# Recognition of a KaiB domain by a minibinder

The target was a KaiB domain-containing protein from Gammaproteobacteria, possibly a single domain of it. Its binding site combined an exposed stretch of loop backbone with a hydrophobic patch and a polar rim.

Target sequence: MNSALADDTHPHDPALILFVTGEAPRSRRAHLNLTAALEASGIGDVQPREIDLLVEPQEAIDFGIFATPALMHIDASGTRRVLYGDLSDEHSLRDFLSAL

Starting minibinder, 77 residues: SINVKEEKFNKKLSAIPIMLNVDGKRRLLIFLLSEDGKNEPVVIDEDGNILKLDKKDKKFYKKIGEEFLKELEKENQ

The predicted pose of the binder on its target:
């Protein structure tokens, strides 16, 4: 069943997407690290979309990621940036989020 | 236009999705990575079903997954 009730992202809306795989510890760490970094950056009310490779494999592939965990940002112009791994490098994650 | 910026690669990955063509059929290999190095293949067929793998198939897909992981690690040391 295809539903228009899912979380839709307009072509010009920015999107922050976390790709995970099941309950893997590294995926859980990425989620926790992202949550902490959003709070530290003053944007803790941003709610990233989460896509699980084992639940939505085709959608994850359509986004073009080559590994999980992966954090993707799509800006209003459609430009994409991706940061791979469990997001444990605070400097890299902070720099990534500074361009939101 | 799509602008993909290269970031420092954080080496703690949980899975690698690999699209394959095996005997004329599309297969999605999800190579699950674990902290102890006991990586396991999960294979999804064209209909979205997880294939039940016997020992021969597990060995086949695991070898593919390990080769891709090795190449990924070389590129991102």
């Amino acid at each position: 069943m295809n539903s228009a009730l899912a979380d839709d992202t307009h072509p010009h809306d920015p999107a922050l997407i976390l790709f995970v795989t099941g309950e893997a510890p590294r995926s859980r760490r990425a989620h926790l690290n992202l949550t902490a970094a959003l709070e530290a950056s003053g944007i803790g009310d941003v709610q990233p979309r989460e896509i699980d490779l084992l639940v939505e494999p085709q959608e994850a592939i359509d986004f073009g990621i080559f590994a999980t965990p992966a954090l993707m940002h799509i800006d209003a112009s459609g430009t994409r940036r991706v940061l791979y791994g469990d997001l444990s490098d605070e400097h890299s994650l902070r720099d990534f989020l500074s361009a939101l | 236009s799509i602008n993909v910026k290269e970031e420092k690669f954080n080496k703690k990955l949980s899975a690698i999705p690999i699209m394959l063509n095996v005997d004329g059929k599309r297969r999605l290999l999800i190579f699950l990575l674990s902290e102890d190095g006991k990586n396991e293949p999960v294979v999804i067929d064209e209909d979205g079903n997880i294939l039940k793998l016997d020992k021969k198939d597990k060995k086949f897909y695991k070898k593919i997954g390990e080769e891709f992981l090795k190449e990924l690690e070389k590129e991102n040391q």

All structures and binding effects described here were computed, and none of the binders was made or measured. Each step applied one or more replacements to the reference, meaning the best design up to that point.

Initially, the binder's first strand lay against target F66, A67 and T68, with binder S14 and A15 hydrogen-bonded to T68. The preceding loop reached target R26, Y84 and D86, while the second strand covered target L53, L54, P57 and I61.

## The rim and the first strand

In step 1, K12->R + I30->A + E35->R was predicted to destabilize the complex greatly. Binder K12 had lain against target R26 and D86, binder I30 had covered target L53 and L54, and binder E35 had formed a salt bridge with target R29. The variant could not be placed reliably. Charge repulsion and lost hydrophobic surface were both plausible causes, but could not be separated.

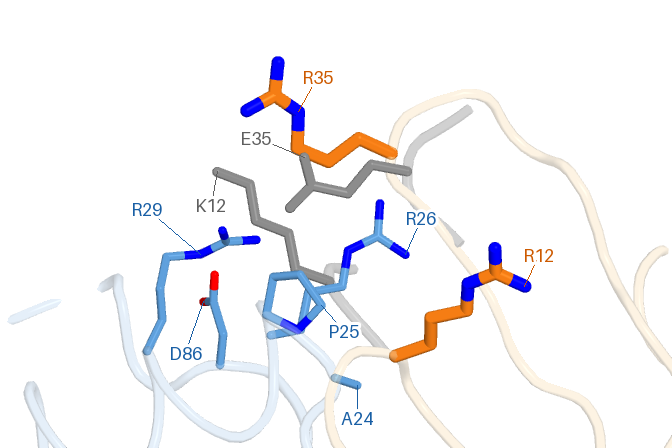
K12->R and E35->R overlaid on the earlier pose near target R26, R29 and D86, with old side chains gray, new ones orange and target residues blue. The close-ups each come from a single predicted structure, whose polar contacts are dashed; the text goes by what most predictions agree on, which may be fewer bonds.

Step 2, I16->E, was also predicted to be strongly destabilizing. This first-strand isoleucine had only grazed target F66 and A67, yet glutamate left no dependable binding geometry. A carboxylate may have been costly to strip of water beside these nonpolar residues.

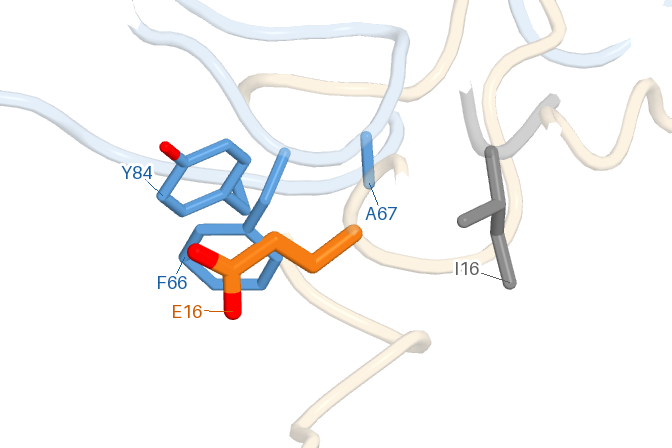
I16->E overlaid on the earlier pose, beside target F66, A67 and Y84.

With I16->Y in step 3, the predicted destabilization was again large, and the binder's placement uncertain. Tyrosine is uncharged, so charge alone could not explain both results. The position seemed to prefer a compact, nonpolar, β-branched residue, a type well suited to strands.

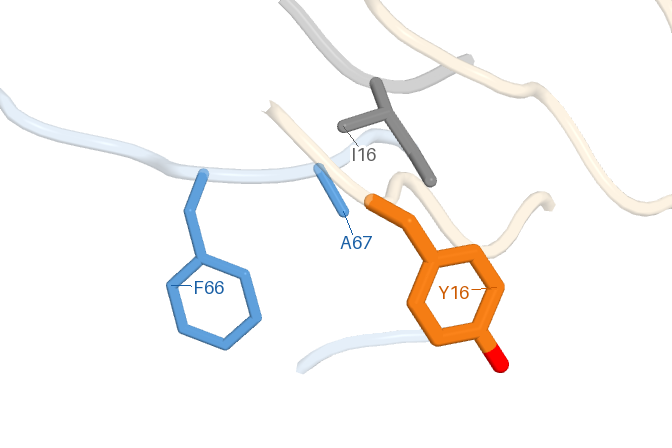
I16->Y overlaid on the earlier pose, beside target F66 and A67.

Step 4, P17->M, was predicted to stabilize the complex and gave a new reference. Proline, in the first strand, had rested on target L53, I61 and F66. Methionine contacted target L53, A60, I65 and F66 and added a backbone hydrogen bond to F66. Proline lacks an amide hydrogen, so replacing it probably extended the backbone pairing while supplying a longer hydrophobic side chain. Binder V4 also gained contact with target R81.

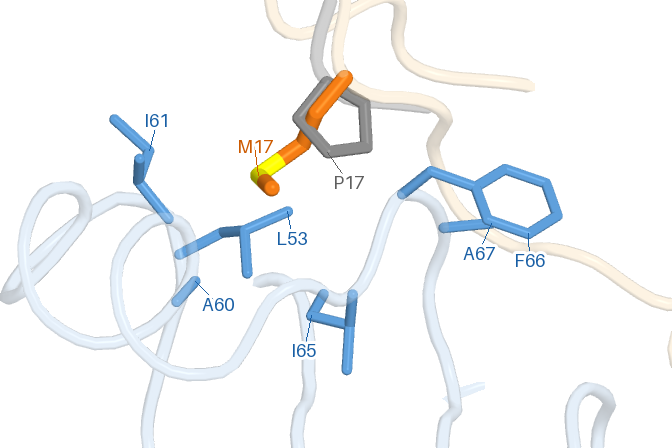
P17->M among target L53, A60, I61, I65 and F66.

## The N-terminal loop, central strand and periphery

E6->N + E7->V, in step 5, left predicted stability essentially unchanged and was not retained. In the binder's N-terminal loop, position 6 lost a backbone hydrogen bond to target V82, position 7 left target Y84, and V4 left target R81. These contacts apparently contributed little.

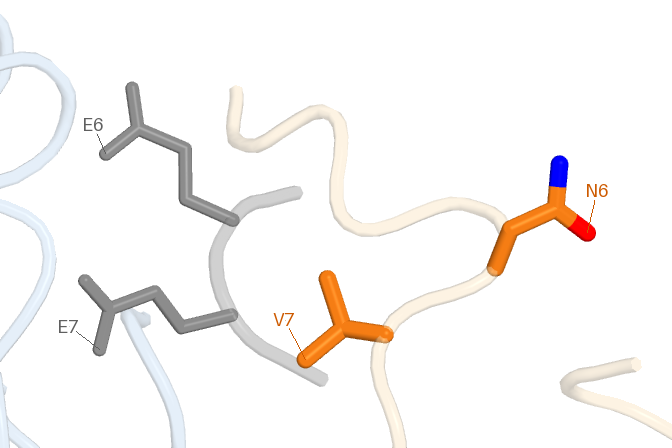
E6->N + E7->V, with the old binder overlaid on the new pose.

A large destabilization was predicted for A15->Q in step 6. The alanine had fitted against target T21 while its backbone hydrogen-bonded to target T68. With glutamine, no reliable arrangement emerged. The longer side chain probably lacked room where the backbones approached so closely.

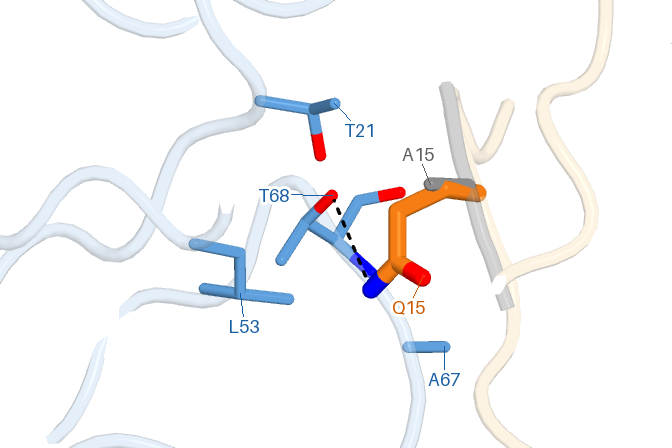
A15->Q near target T21, L53, A67 and T68.

Step 7 combined E6->R + L32->E + E35->F and was predicted to destabilize the complex severely. Binder F35 lay against target P25 and R26, in place of salt bridges to target R26 and R29. Binder E32 brought a second-strand charge near target T21 and L54, and binder R6 made no lasting contact. Among other changes, binder A15 lost a hydrogen bond to target T68, and binder I30 left target L54. No single replacement could be blamed.

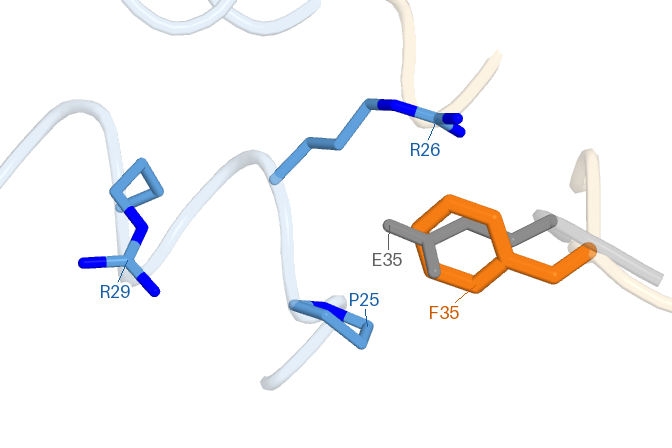
E35->F beside target P25, R26 and R29.

F68->Y, in step 8, made no appreciable difference to predicted stability, and the reference stood. Neither residue at this position in the binder's helix steadily touched the target, consistent with the added hydroxyl having little effect.

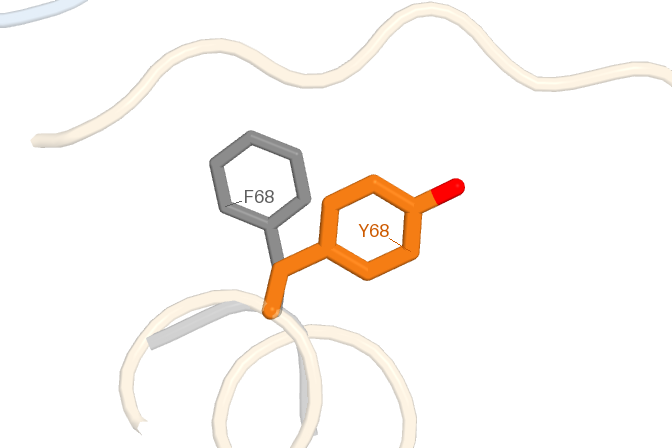
F68->Y in the binder, with no target residue close enough to be drawn.

Step 9, V4->I + E7->A, was likewise predicted to be neutral and was set aside. The two loop positions gave up their contacts with target R81 and Y84, respectively, again suggesting that the start of the chain carried little of the interface.

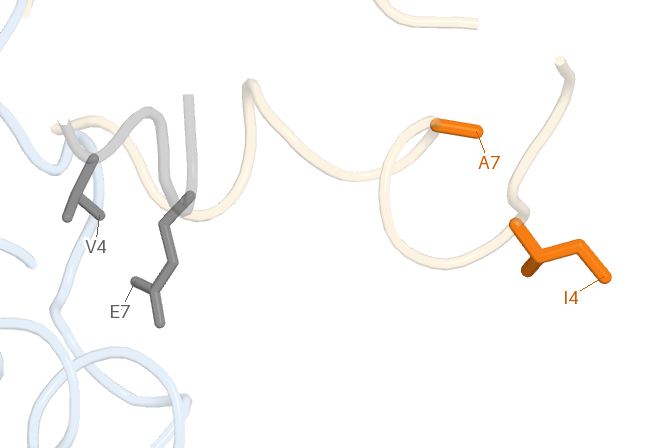
V4->I + E7->A, with the old binder overlaid on the new pose.

In step 10, D47->N + I50->R + D57->E was predicted to stabilize the complex, and all three were carried forward. Binder loop positions 47 and 50 and helix position 57 had no persistent target contact before or after, and binder V4 lost its contact with target R81. The binder's net charge shifted in the positive direction, but the contacts did not explain the gain.

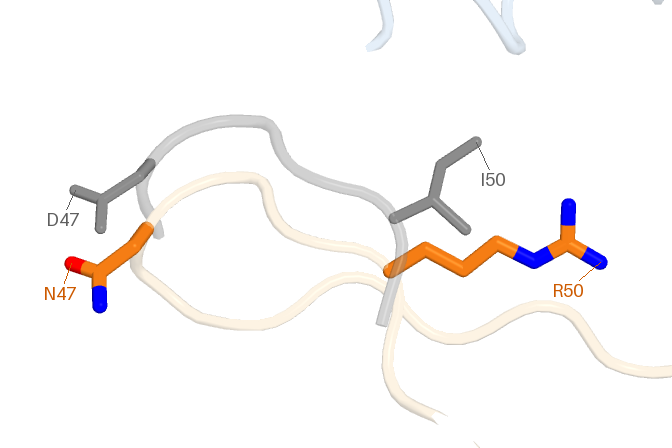
D47->N and I50->R, with no target residue close enough to be drawn.

## The hydrophobic patch

M17->F, in step 11, was predicted to stabilize the complex further and entered the reference. Methionine had by then been touching target L53, A60, I61 and F66. Phenylalanine kept all but I61, preserved the backbone hydrogen bond and reached target A67 and T68. Its broad, rigid ring plausibly filled the patch better. Nearby, binder M19 gained contact with target I61 and binder L28 with target P57, although binder I30 left target L53.

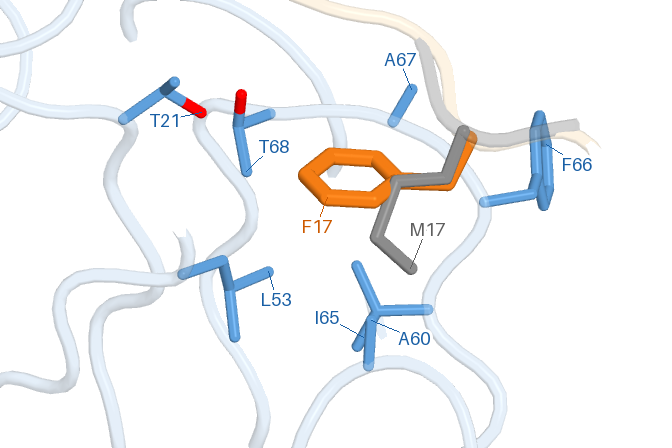
M17->F among target L53, A60, F66, A67 and T68.

Step 12, E7->S + L28->V, was predicted to destabilize the complex. On the second strand, binder L28 had covered target P57 and I61, whereas the shorter valine merely brushed I61. Binder position 7 lost only a marginal contact with target V82. Since that position had tolerated earlier replacements, the reduced reach at 28 was the likelier cause.

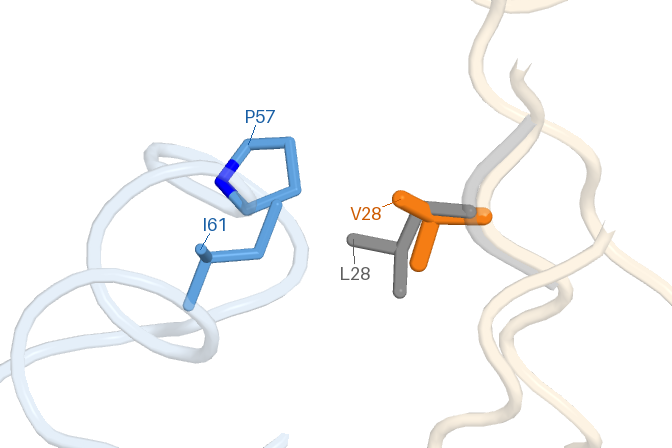
L28->V beside target P57 and I61.

Destabilization was also predicted for step 13, E7->V + S14->I + F17->I. Binder V7 met target F66 and Y84. Binder I14 lay against target T21, R26, S27, T68 and P69, but lacked serine's side-chain hydrogen bonds to T68. Binder I17 no longer reached target A60 or T68, and losses elsewhere included binder E35's salt bridge. The new nonpolar contacts apparently did not compensate, though the individual effects were unresolved.

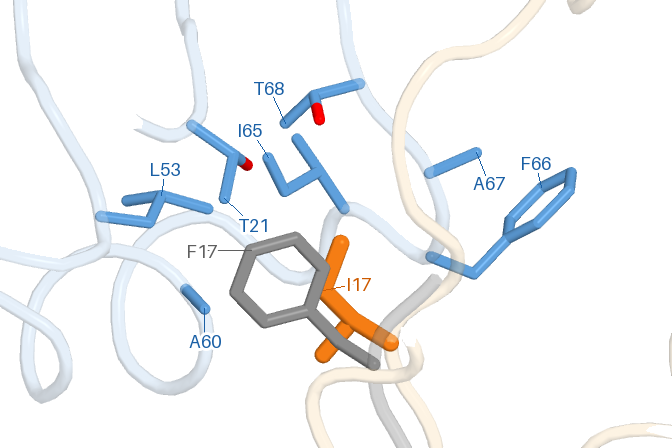
F17->I among target L53, A60, F66, A67 and T68.

## The first strand and the loop leading into it

In step 14, L13->S was predicted to destabilize the complex sharply. This loop residue kept its backbone hydrogen bond to target R26 but no longer rested on target A67. Binder F9 also left target Y84, and binder A15 lost a hydrogen bond to target T68. New contacts from binder S14 and F17 to target T21 did not offset this, suggesting that nonpolar bulk at 13 helped seat the loop.

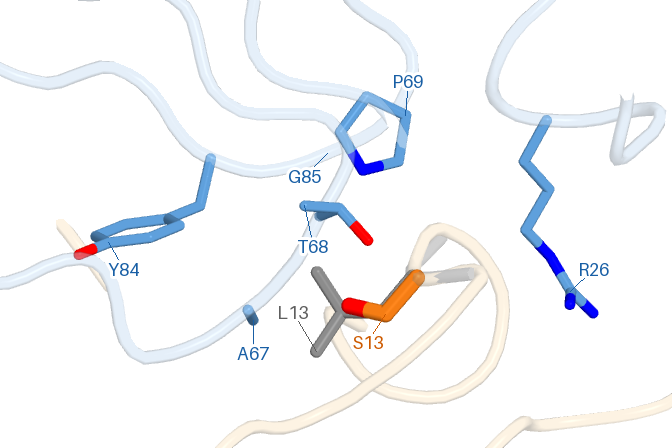
L13->S near target R26, A67, T68 and Y84.

L13->I, in step 15, left predicted stability about level, so leucine stayed. Isoleucine retained the bond to target R26 and contacted target A67 and T68. The same binder A15 hydrogen bond disappeared here too, making lost hydrophobic contact the better explanation for the serine result.

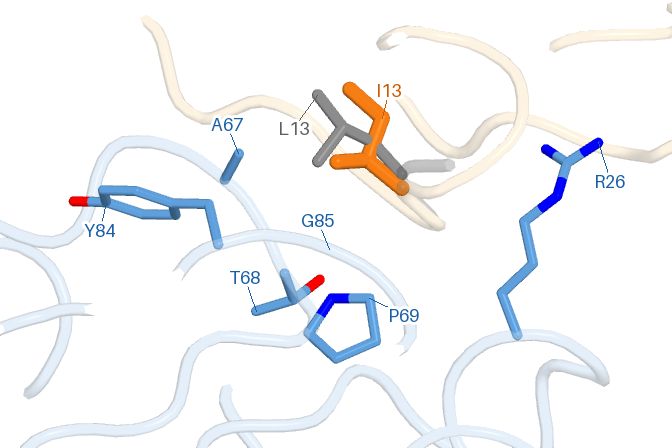
L13->I near target R26, A67, T68 and Y84.

Step 16, K8->I + F17->Q + E35->I, was predicted to destabilize the complex. Binder Q17 kept the backbone pairing and added a hydrogen bond to the backbone of target A67, but lost the ring's contacts with target A60 and T68. Binder I35 could not form the salt bridge to target R29, and position 8 lost its faint contact with target L83 and Y84. The whole binder also shifted, further obscuring each replacement's share.

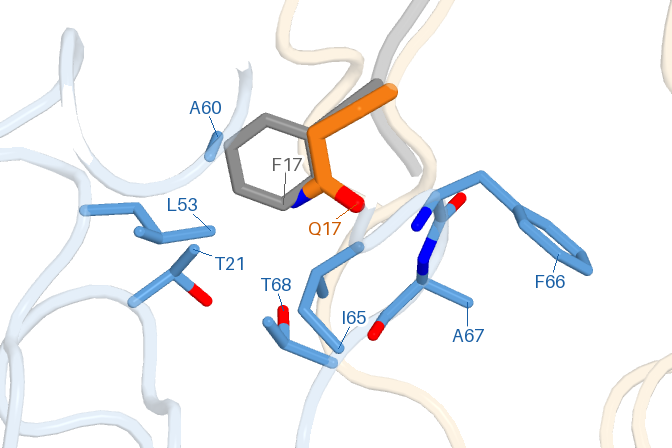
F17->Q among target L53, A60, F66, A67 and T68.

V4->A + I16->V, in step 17, was predicted to stabilize the complex and was retained. Binder position 4 lost a glancing contact with target R80, while binder V16 grazed target F66 and A67 much as isoleucine had. Valine fitted the inferred preference for a compact, β-branched residue, but the contacts neither explained the gain nor assigned it to either replacement.

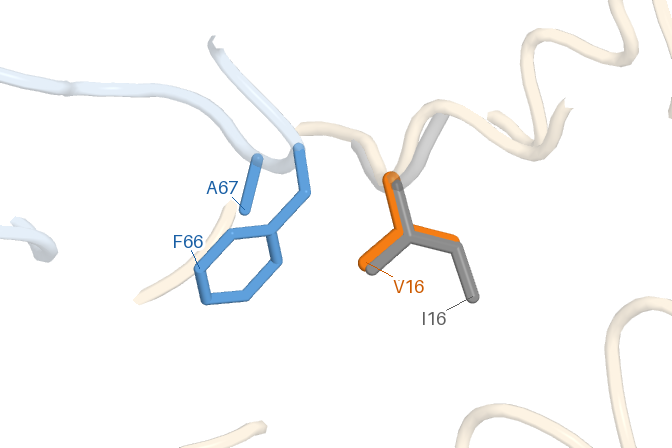
I16->V beside target F66 and A67.

## The interface as a whole

The best design came from step 17 and carried V4->A + I16->V + P17->F + D47->N + I50->R + D57->E. Its complex was predicted to be far more stable than the starting one.

Final sequence: SINAKEEKFNKKLSAVFIMLNVDGKRRLLIFLLSEDGKNEPVVIDENGNRLKLDKKEKKFYKKIGEEFLKELEKENQ

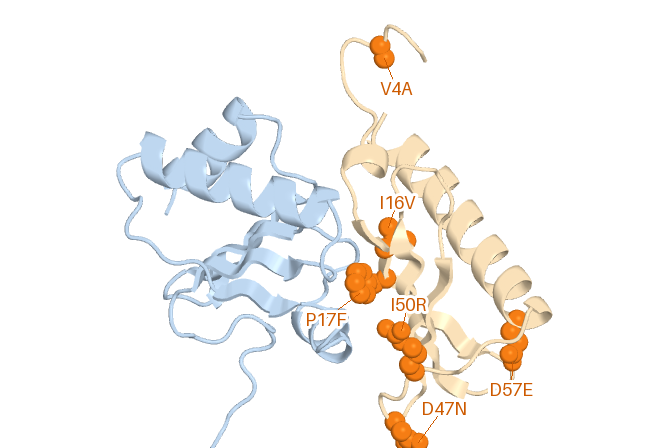
The final complex, with the target pale blue, the binder pale orange and side chains that differ from the start as orange spheres.

The predictions favored a binder strand whose backbone paired with target F66 and T68. Along this segment of the binder, they favored leucine or isoleucine at 13, a small alanine at 15, a compact β-branched residue at 16, and a large hydrophobic residue with a free backbone amide at 17, where phenylalanine did best. Serine at 13, glutamine at 15, and glutamate or tyrosine at 16 were each predicted to be highly destabilizing.

Evidence from combined replacements, and therefore less certain, favored keeping the binder's hydrogen-bonding S14, its hydrophobic L28, I30 and L32 over target P57 and L54, and an acidic residue at 35, although that residue's salt bridge was absent from the final model. Binder positions 4, 6 and 7 appeared more tolerant. Overall, the predictions favored filling the hydrophobic patch while avoiding crowding or added charge along the paired strand.